# Designing a nanobody against HypA

Target, the nickel metallochaperone HypA from Bacillota: MGVVIEIVQIADAKAKEEHARKAKRLVLQLGQLSALVPELVEACYPAAVTGTLLENAELKIEVIPANGLCLKCRRVFNAVEKEFRCPECGSEEWDLLSGKEIIIKEIQVW

Starting nanobody: QVQLVESGGGLVQVGGSLRLSCVVSGSLFSYGSVGWYRQAPGKRREMVADINANGITNYAGSVKGRFTISRDNAKKTSYLQMNNVKPEDTGVYYCRLLLLLEYWGQGTQVTVSS

The predicted pose of the binder on its target:
Amino acid sequence: MGVVIEIVQIADAKAKEEHARKAKRLVLQLGQLSALVPELVEACYPAAVTGTLLENAELKIEVIPANGLCLKCRRVFNAVEKEFRCPECGSEEWDLLSGKEIIIKEIQVW
Amino acid sequence: QVQLVESGGGLVQVGGSLRLSCVVSGSLFSYGSVGWYRQAPGKRREMVADINANGITNYAGSVKGRFTISRDNAKKTSYLQMNNVKPEDTGVYYCRLLLLLEYWGQGTQVTVSS
Repeated sequence: MGVVIEIVQIADAKAKEEHARKAKRLVLQLGQLSALVPELVEACYPAAVTGTLLENAELKIEVIPANGLCLKCRRVFNAVEKEFRCPECGSEEWDLLSGKEIIIKEIQVW
Repeated sequence: QVQLVESGGGLVQVGGSLRLSCVVSGSLFSYGSVGWYRQAPGKRREMVADINANGITNYAGSVKGRFTISRDNAKKTSYLQMNNVKPEDTGVYYCRLLLLLEYWGQGTQVTVSS
């Protein structure tokens, strides 16, 4: 709840800075390996937007893939889908390139 | 509102070292990417280093091997360790955070003197 409230407060403040009267839609990008799963955000969202410019705004969630770079063969793969192993060489030695971040992609306003 | 406060700037001798800090408000720091940028008088703002939410670092060629970016998510702070500084490193250093939105600090002056 608290993290979703903070996200909504940031979006509300941005919409106010742009002199919007009301938000129509909020598009969030959530890292596949972030602590924020889409179901949790969707469950908390209605309460979080109450009293803000985002009240009644549609929520759309897009997932940022957890892309890994194999340190042995240098191939890029989705770490979650490949169970944290390089699909080409089987190495468990890889770097995470994306998947922990969160981004407000878009705030559509009236 | 997310706010960024840079500190650690000042006067440093050629070949010396300096550590800059950027403290970020709010609970969401660990989800964001942090960058350090600089602007010399009469020049455009340029990237110096960045570190993303996943710990991957990138450096401008002019500072590679001399500067190190790091982050401490518990303290909501990014550090830029500047070693073996050169006159061309003089400028205003800005912290940039890409967290949900893009945020900038007000900058801290670094002056390299001989």

The site spans a helical face of HypA (V3 to E17), a loop at S34 and A35, and the strands and loop from L96 to I104. Numbering is sequential along each chain, with no antibody scheme, and every swap is in the nanobody.

All structures and binding outcomes here are computed, not measured. The starting nanobody, which the model cannot dock reliably, is the first lead.

## Mutant 1

How does the A53V, Y103Q mutant bind compared with the current lead?

Prediction: About the same, so neither swap is kept. V53 in CDR2 rests against target K100 and E101, while Q103 in CDR3 finds no lasting partner.

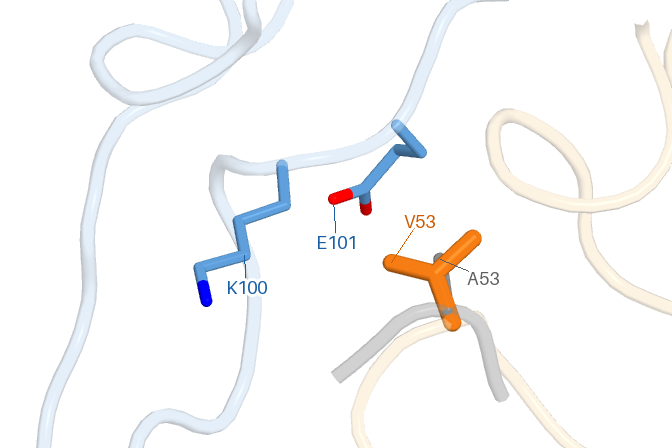
A53V near target K100 and E101, with the old side chain gray, the new one orange and target residues blue. Each close-up shows one of several predicted models, with close polar atoms joined by dashes; some don't hold up in repeat predictions, and the text doesn't count them.

## Mutant 2

Is L28R, in CDR1, a neutral swap?

Prediction: No, it is detrimental. Arginine replaces a hydrophobic side chain with a long, charged one, but neither version docks reliably, so no contact explains the loss.

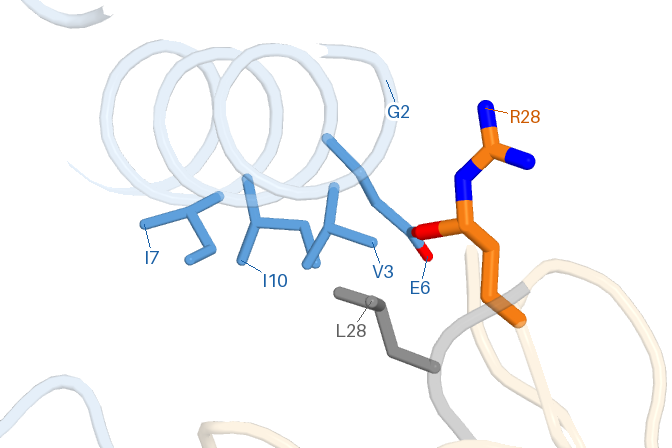
L28R near target V3, E6, I7 and I10.

## Mutant 3

Does L99E, in CDR3, outperform the current lead?

Prediction: No, it underperforms. Burying a charge would be costly, but with the placement still uncertain, that explanation is a guess.

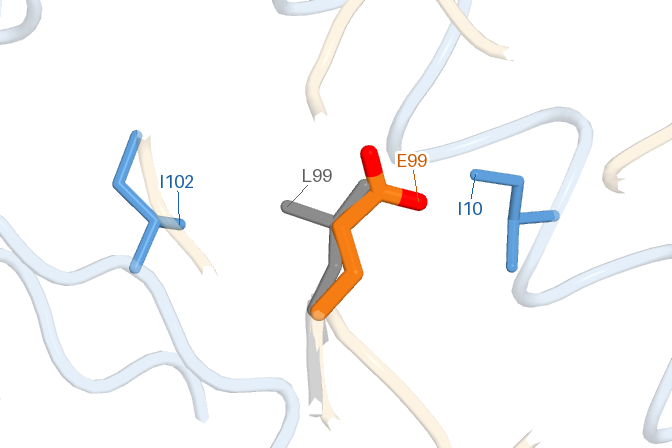
L99E near target I10 and I102.

## Mutant 4

What outcome is expected for L99G?

Prediction: Likely improved binding, making this the current lead. The nanobody now settles onto HypA, with G99 grazing target I102, I103 and I104. Removing the side chain probably lets CDR3 approach this strand.

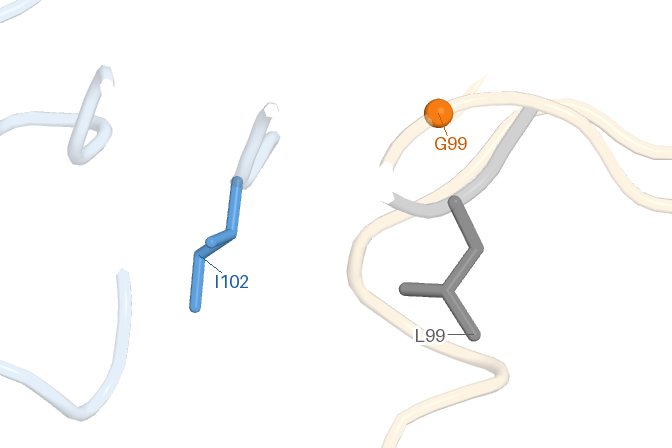
L99G beside target I102.

## Mutant 5

How does L28F bind compared with the current lead?

Prediction: More weakly. Leucine lies against target E6 and I7, and phenylalanine also reaches V3 and I10. However, binder S27 and N54 lose hydrogen bonds to target E6 and G99, and binder A53 leaves target E101. The ring may push the nanobody out of position.

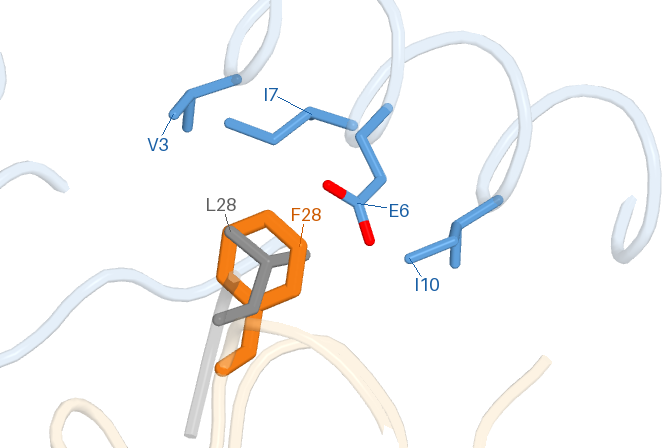
L28F with target V3, E6, I7 and I10.

## Mutant 6

Is the pair S33H and Y103E neutral for binding?

Prediction: No, it is beneficial, and both swaps are kept. Position 33 in CDR1 makes no steady contact before or after. Position 103 trades a light touch on target I10 for a place near E17, a like charge.

The gain may arise elsewhere. Binder G99 forms a backbone hydrogen bond with target I104, and binder V2 and Y31 meet target E6 and V3, although N54 loses its bond to target G99. Neither swap can be credited alone.

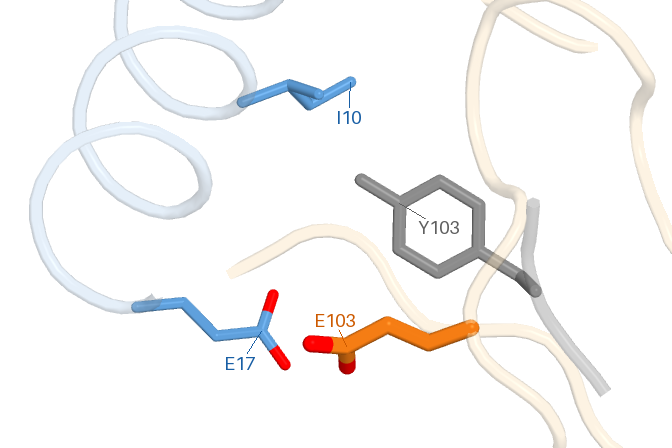
Y103E with target I10 and E17.

## Mutant 7

Does the G26T, G99A mutant outperform the current lead?

Prediction: No, it falls far short and no longer docks reliably. In the lead, G26 in CDR1 brushes target E6, and G99 bonds to the backbone of target I104. Either glycine may allow a close approach or backbone bend that larger residues resist.

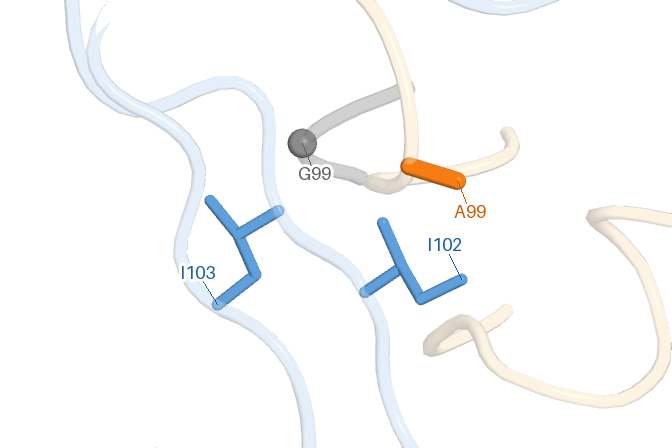
G99A laid onto the earlier design's pose, near target I102 and I103.

## Mutant 8

What outcome is expected for L28D with L100F?

Prediction: Likely severely impaired binding, with no dependable placement. L28 lies against target E6, which could repel aspartate. L100 in CDR3 rests on target I102 and I104, where a ring may not fit. Either swap could be responsible.

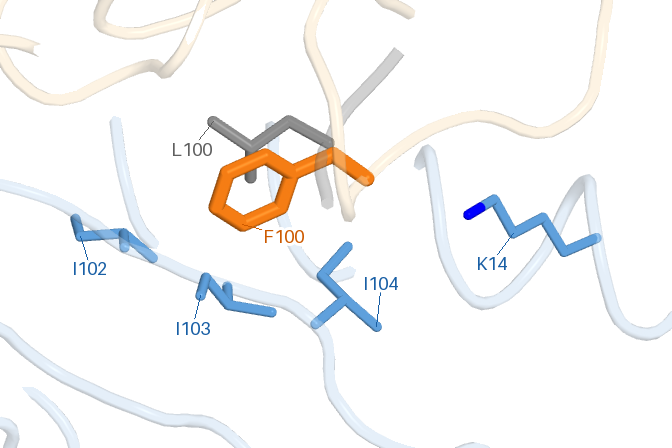
L100F laid onto the earlier design's pose, near target K14 and I102 to I104.

## Mutant 9

How does L100V bind compared with the current lead?

Prediction: Far more weakly, and the docking becomes uncertain. Valine is hydrophobic too, but it is shorter and branches near the backbone. It probably cannot reproduce leucine's fit against target I102 and I104.

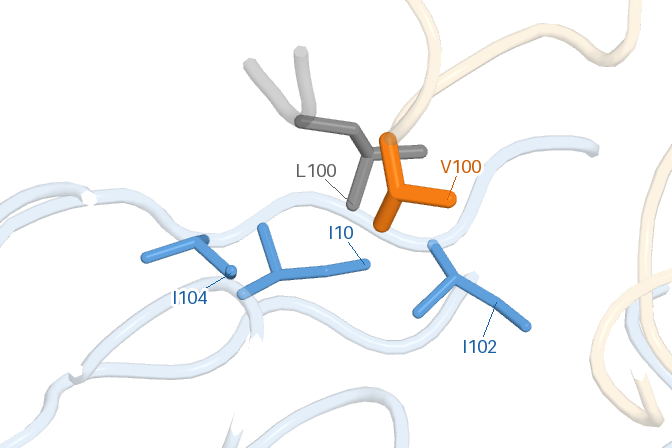
L100V near target I10, I102 and I104.

## Mutant 10

Is L28V a neutral swap?

Prediction: No, it is beneficial and joins the current lead. Where leucine packs against target E6, valine hydrogen-bonds to it through the backbone. Binder S27 gives up a bond to E6, while framework V2 gains contact with target I10. A compact side chain seems to seat CDR1 better on the helix.

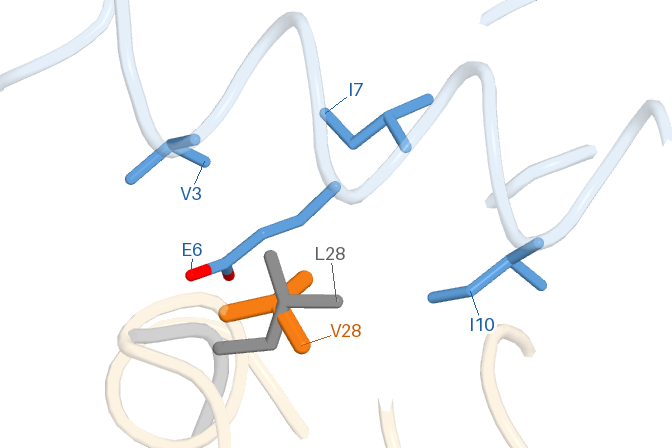
L28V with target V3, E6, I7 and I10.

## Mutant 11

Does S27D, in CDR1, outperform the current lead?

Prediction: No, they perform alike, and serine stays. Both residues bond to target E6 through their backbone, which may explain why the added negative charge nearby is tolerated.

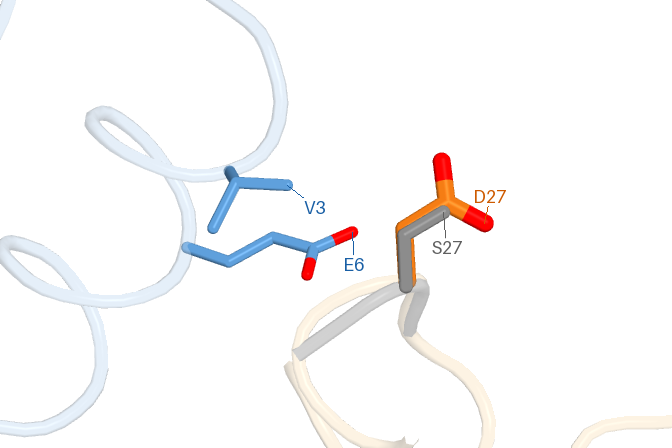
S27D near target V3 and E6.

## Mutant 12

What outcome is expected for N52R, in CDR2?

Prediction: Likely comparable binding, so asparagine stays. Its hydrogen bond to the backbone of target L97 gives way to a glancing arginine contact, suggesting that this bond is dispensable.

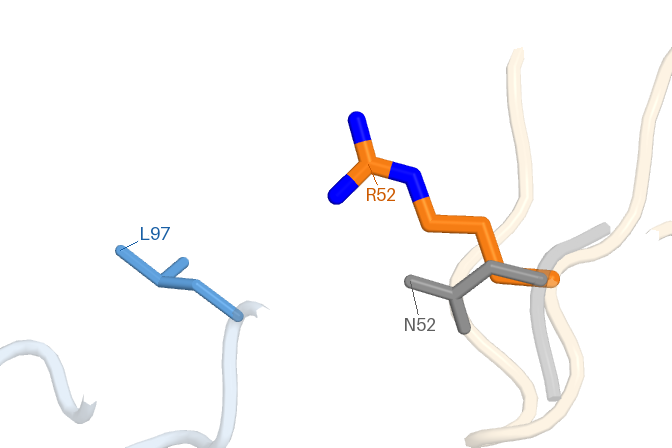
N52R beside target L97.

## Mutant 13

How does G99V bind compared with the current lead?

Prediction: Far more weakly. Valine keeps the backbone bond to target I104 and adds packing against I10 and I104, while binder E103 moves away from target E17. These contacts do not explain the loss. Since glycine also beats leucine here, a side chain may strain or crowd the loop.

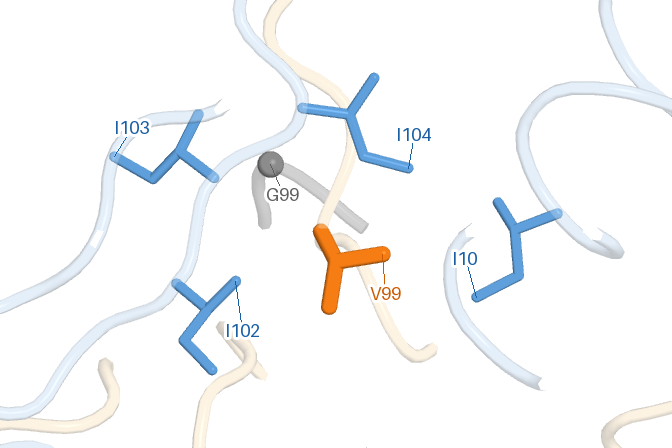
G99V with target I10 and I102 to I104.

## Mutant 14

Is the pair N52Y and L100W neutral for binding?

Prediction: No, it is strongly detrimental, and no reliable pose remains. In the lead, N52 bonds to target L97 and L100 rests on target I104. Given the sensitivity of position 100, tryptophan is the likelier cause, but tyrosine is not tested alone.

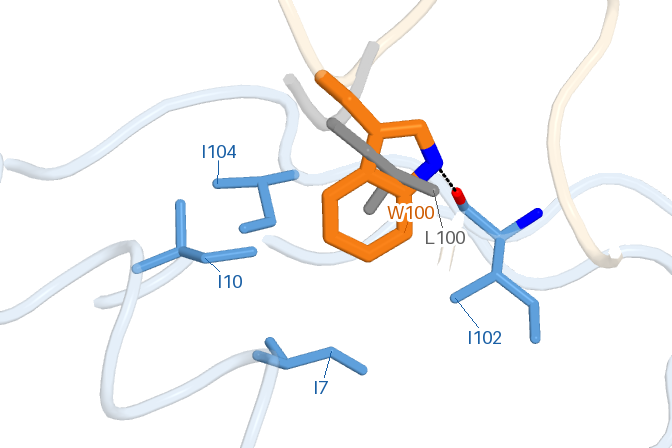
L100W near target I7, I10, I102 and I104.

## Mutant 15

Does N54M, in CDR2, outperform the current lead?

Prediction: Yes, and it takes over as lead. Asparagine touches target L96 and K100, and methionine extends that patch to L97, S98 and E101. Binder Y31 also gains contact with target A35. A flexible, nonpolar chain probably suits these leucines and the hydrocarbon portion of the lysine.

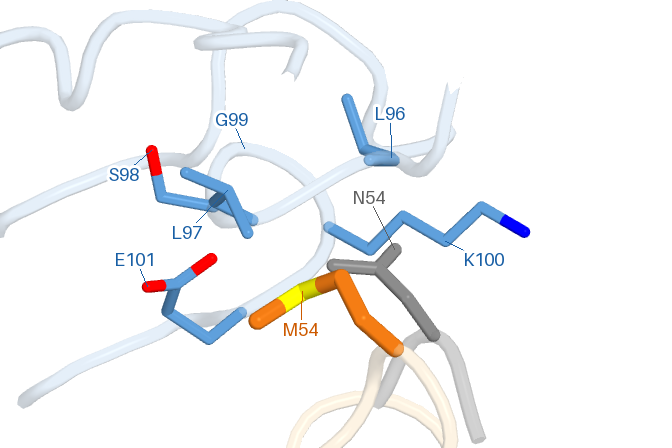
N54M with target L96 to E101.

## Mutant 16

What outcome is expected for Y31R, in CDR1?

Prediction: Likely severely impaired binding, with no settled pose. Tyrosine nestles among target V3, S34, A35, E101 and I102, and shares a backbone hydrogen bond with I102. Arginine could in principle pair with E101, but probably cannot replace the ring's broad packing.

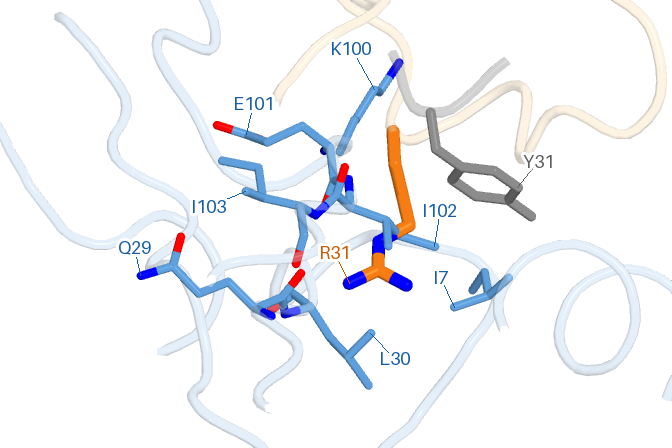
Y31R laid onto the earlier design's pose, near target I7 and K100 to I103.

## Mutant 17

How does Y31D bind compared with the current lead?

Prediction: Far more weakly, again without reliable docking. Aspartate is too short to span tyrosine's contacts and could repel target E101. That both charges fare badly suggests the ring's shape and nonpolar surface matter most.

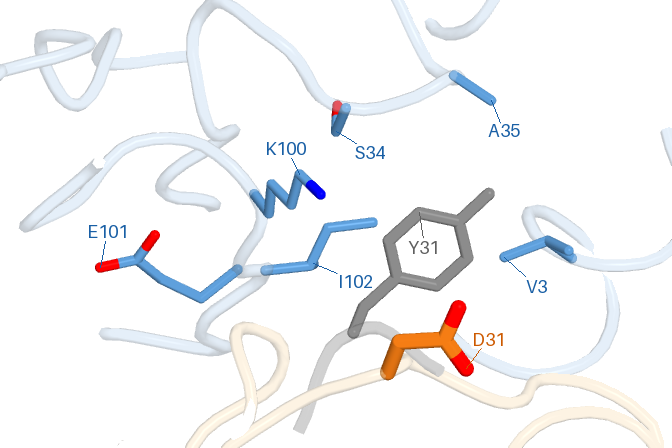
Y31D laid onto the earlier design's pose, near target V3, S34, A35 and K100 to I102.

## What HypA wants from a binder

The best design is mutant 15, carrying L28V, S33H, N54M, L99G and Y103E. It has a confidently modelled interface and is predicted to bind far better than the start.

Final nanobody: QVQLVESGGGLVQVGGSLRLSCVVSGSVFSYGHVGWYRQAPGKRREMVADINAMGITNYAGSVKGRFTISRDNAKKTSYLQMNNVKPEDTGVYYCRLLGLLEEWGQGTQVTVSS

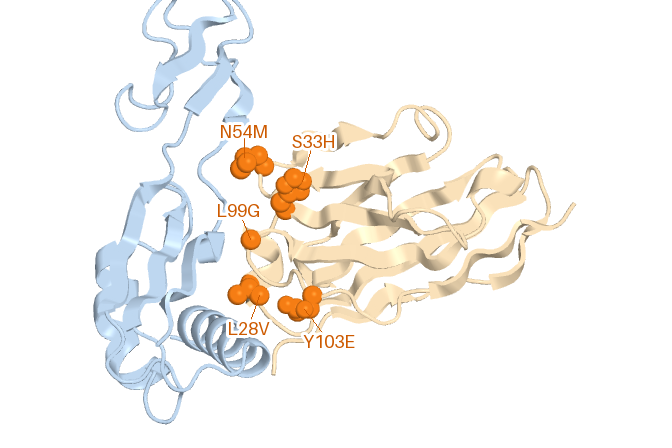
The final complex, with HypA pale blue, the nanobody pale orange and side chains that differ from the start as orange spheres.

The predictions favor close backbone contact supported by well-fitted nonpolar side chains. Against the target strand, they favor binder G99 and Y31, which bond to the backbones of I104 and I102 respectively. Tyrosine also supplies broad packing, and position 100 prefers leucine against target I104.

On the target helix, they favor compact valine at binder position 28. The backbones of S27 and V28 bond to target E6, while binder V2, V28 and L101 cover target I10. Along target L96 to E101, they favor flexible methionine at binder position 54, flanked by A53 and I56.

Binder positions 27 and 52 tolerate the charged swaps tried. H33 and E103 are supported only as a pair, and E103 remains close to a like charge.

The predictions argue against adding a side chain at binder position 99, changing the leucine at 100, putting a charge at 31, or placing bulky or charged residues at 28. As L28F and G99V show, extra packing alone does not ensure better predicted binding.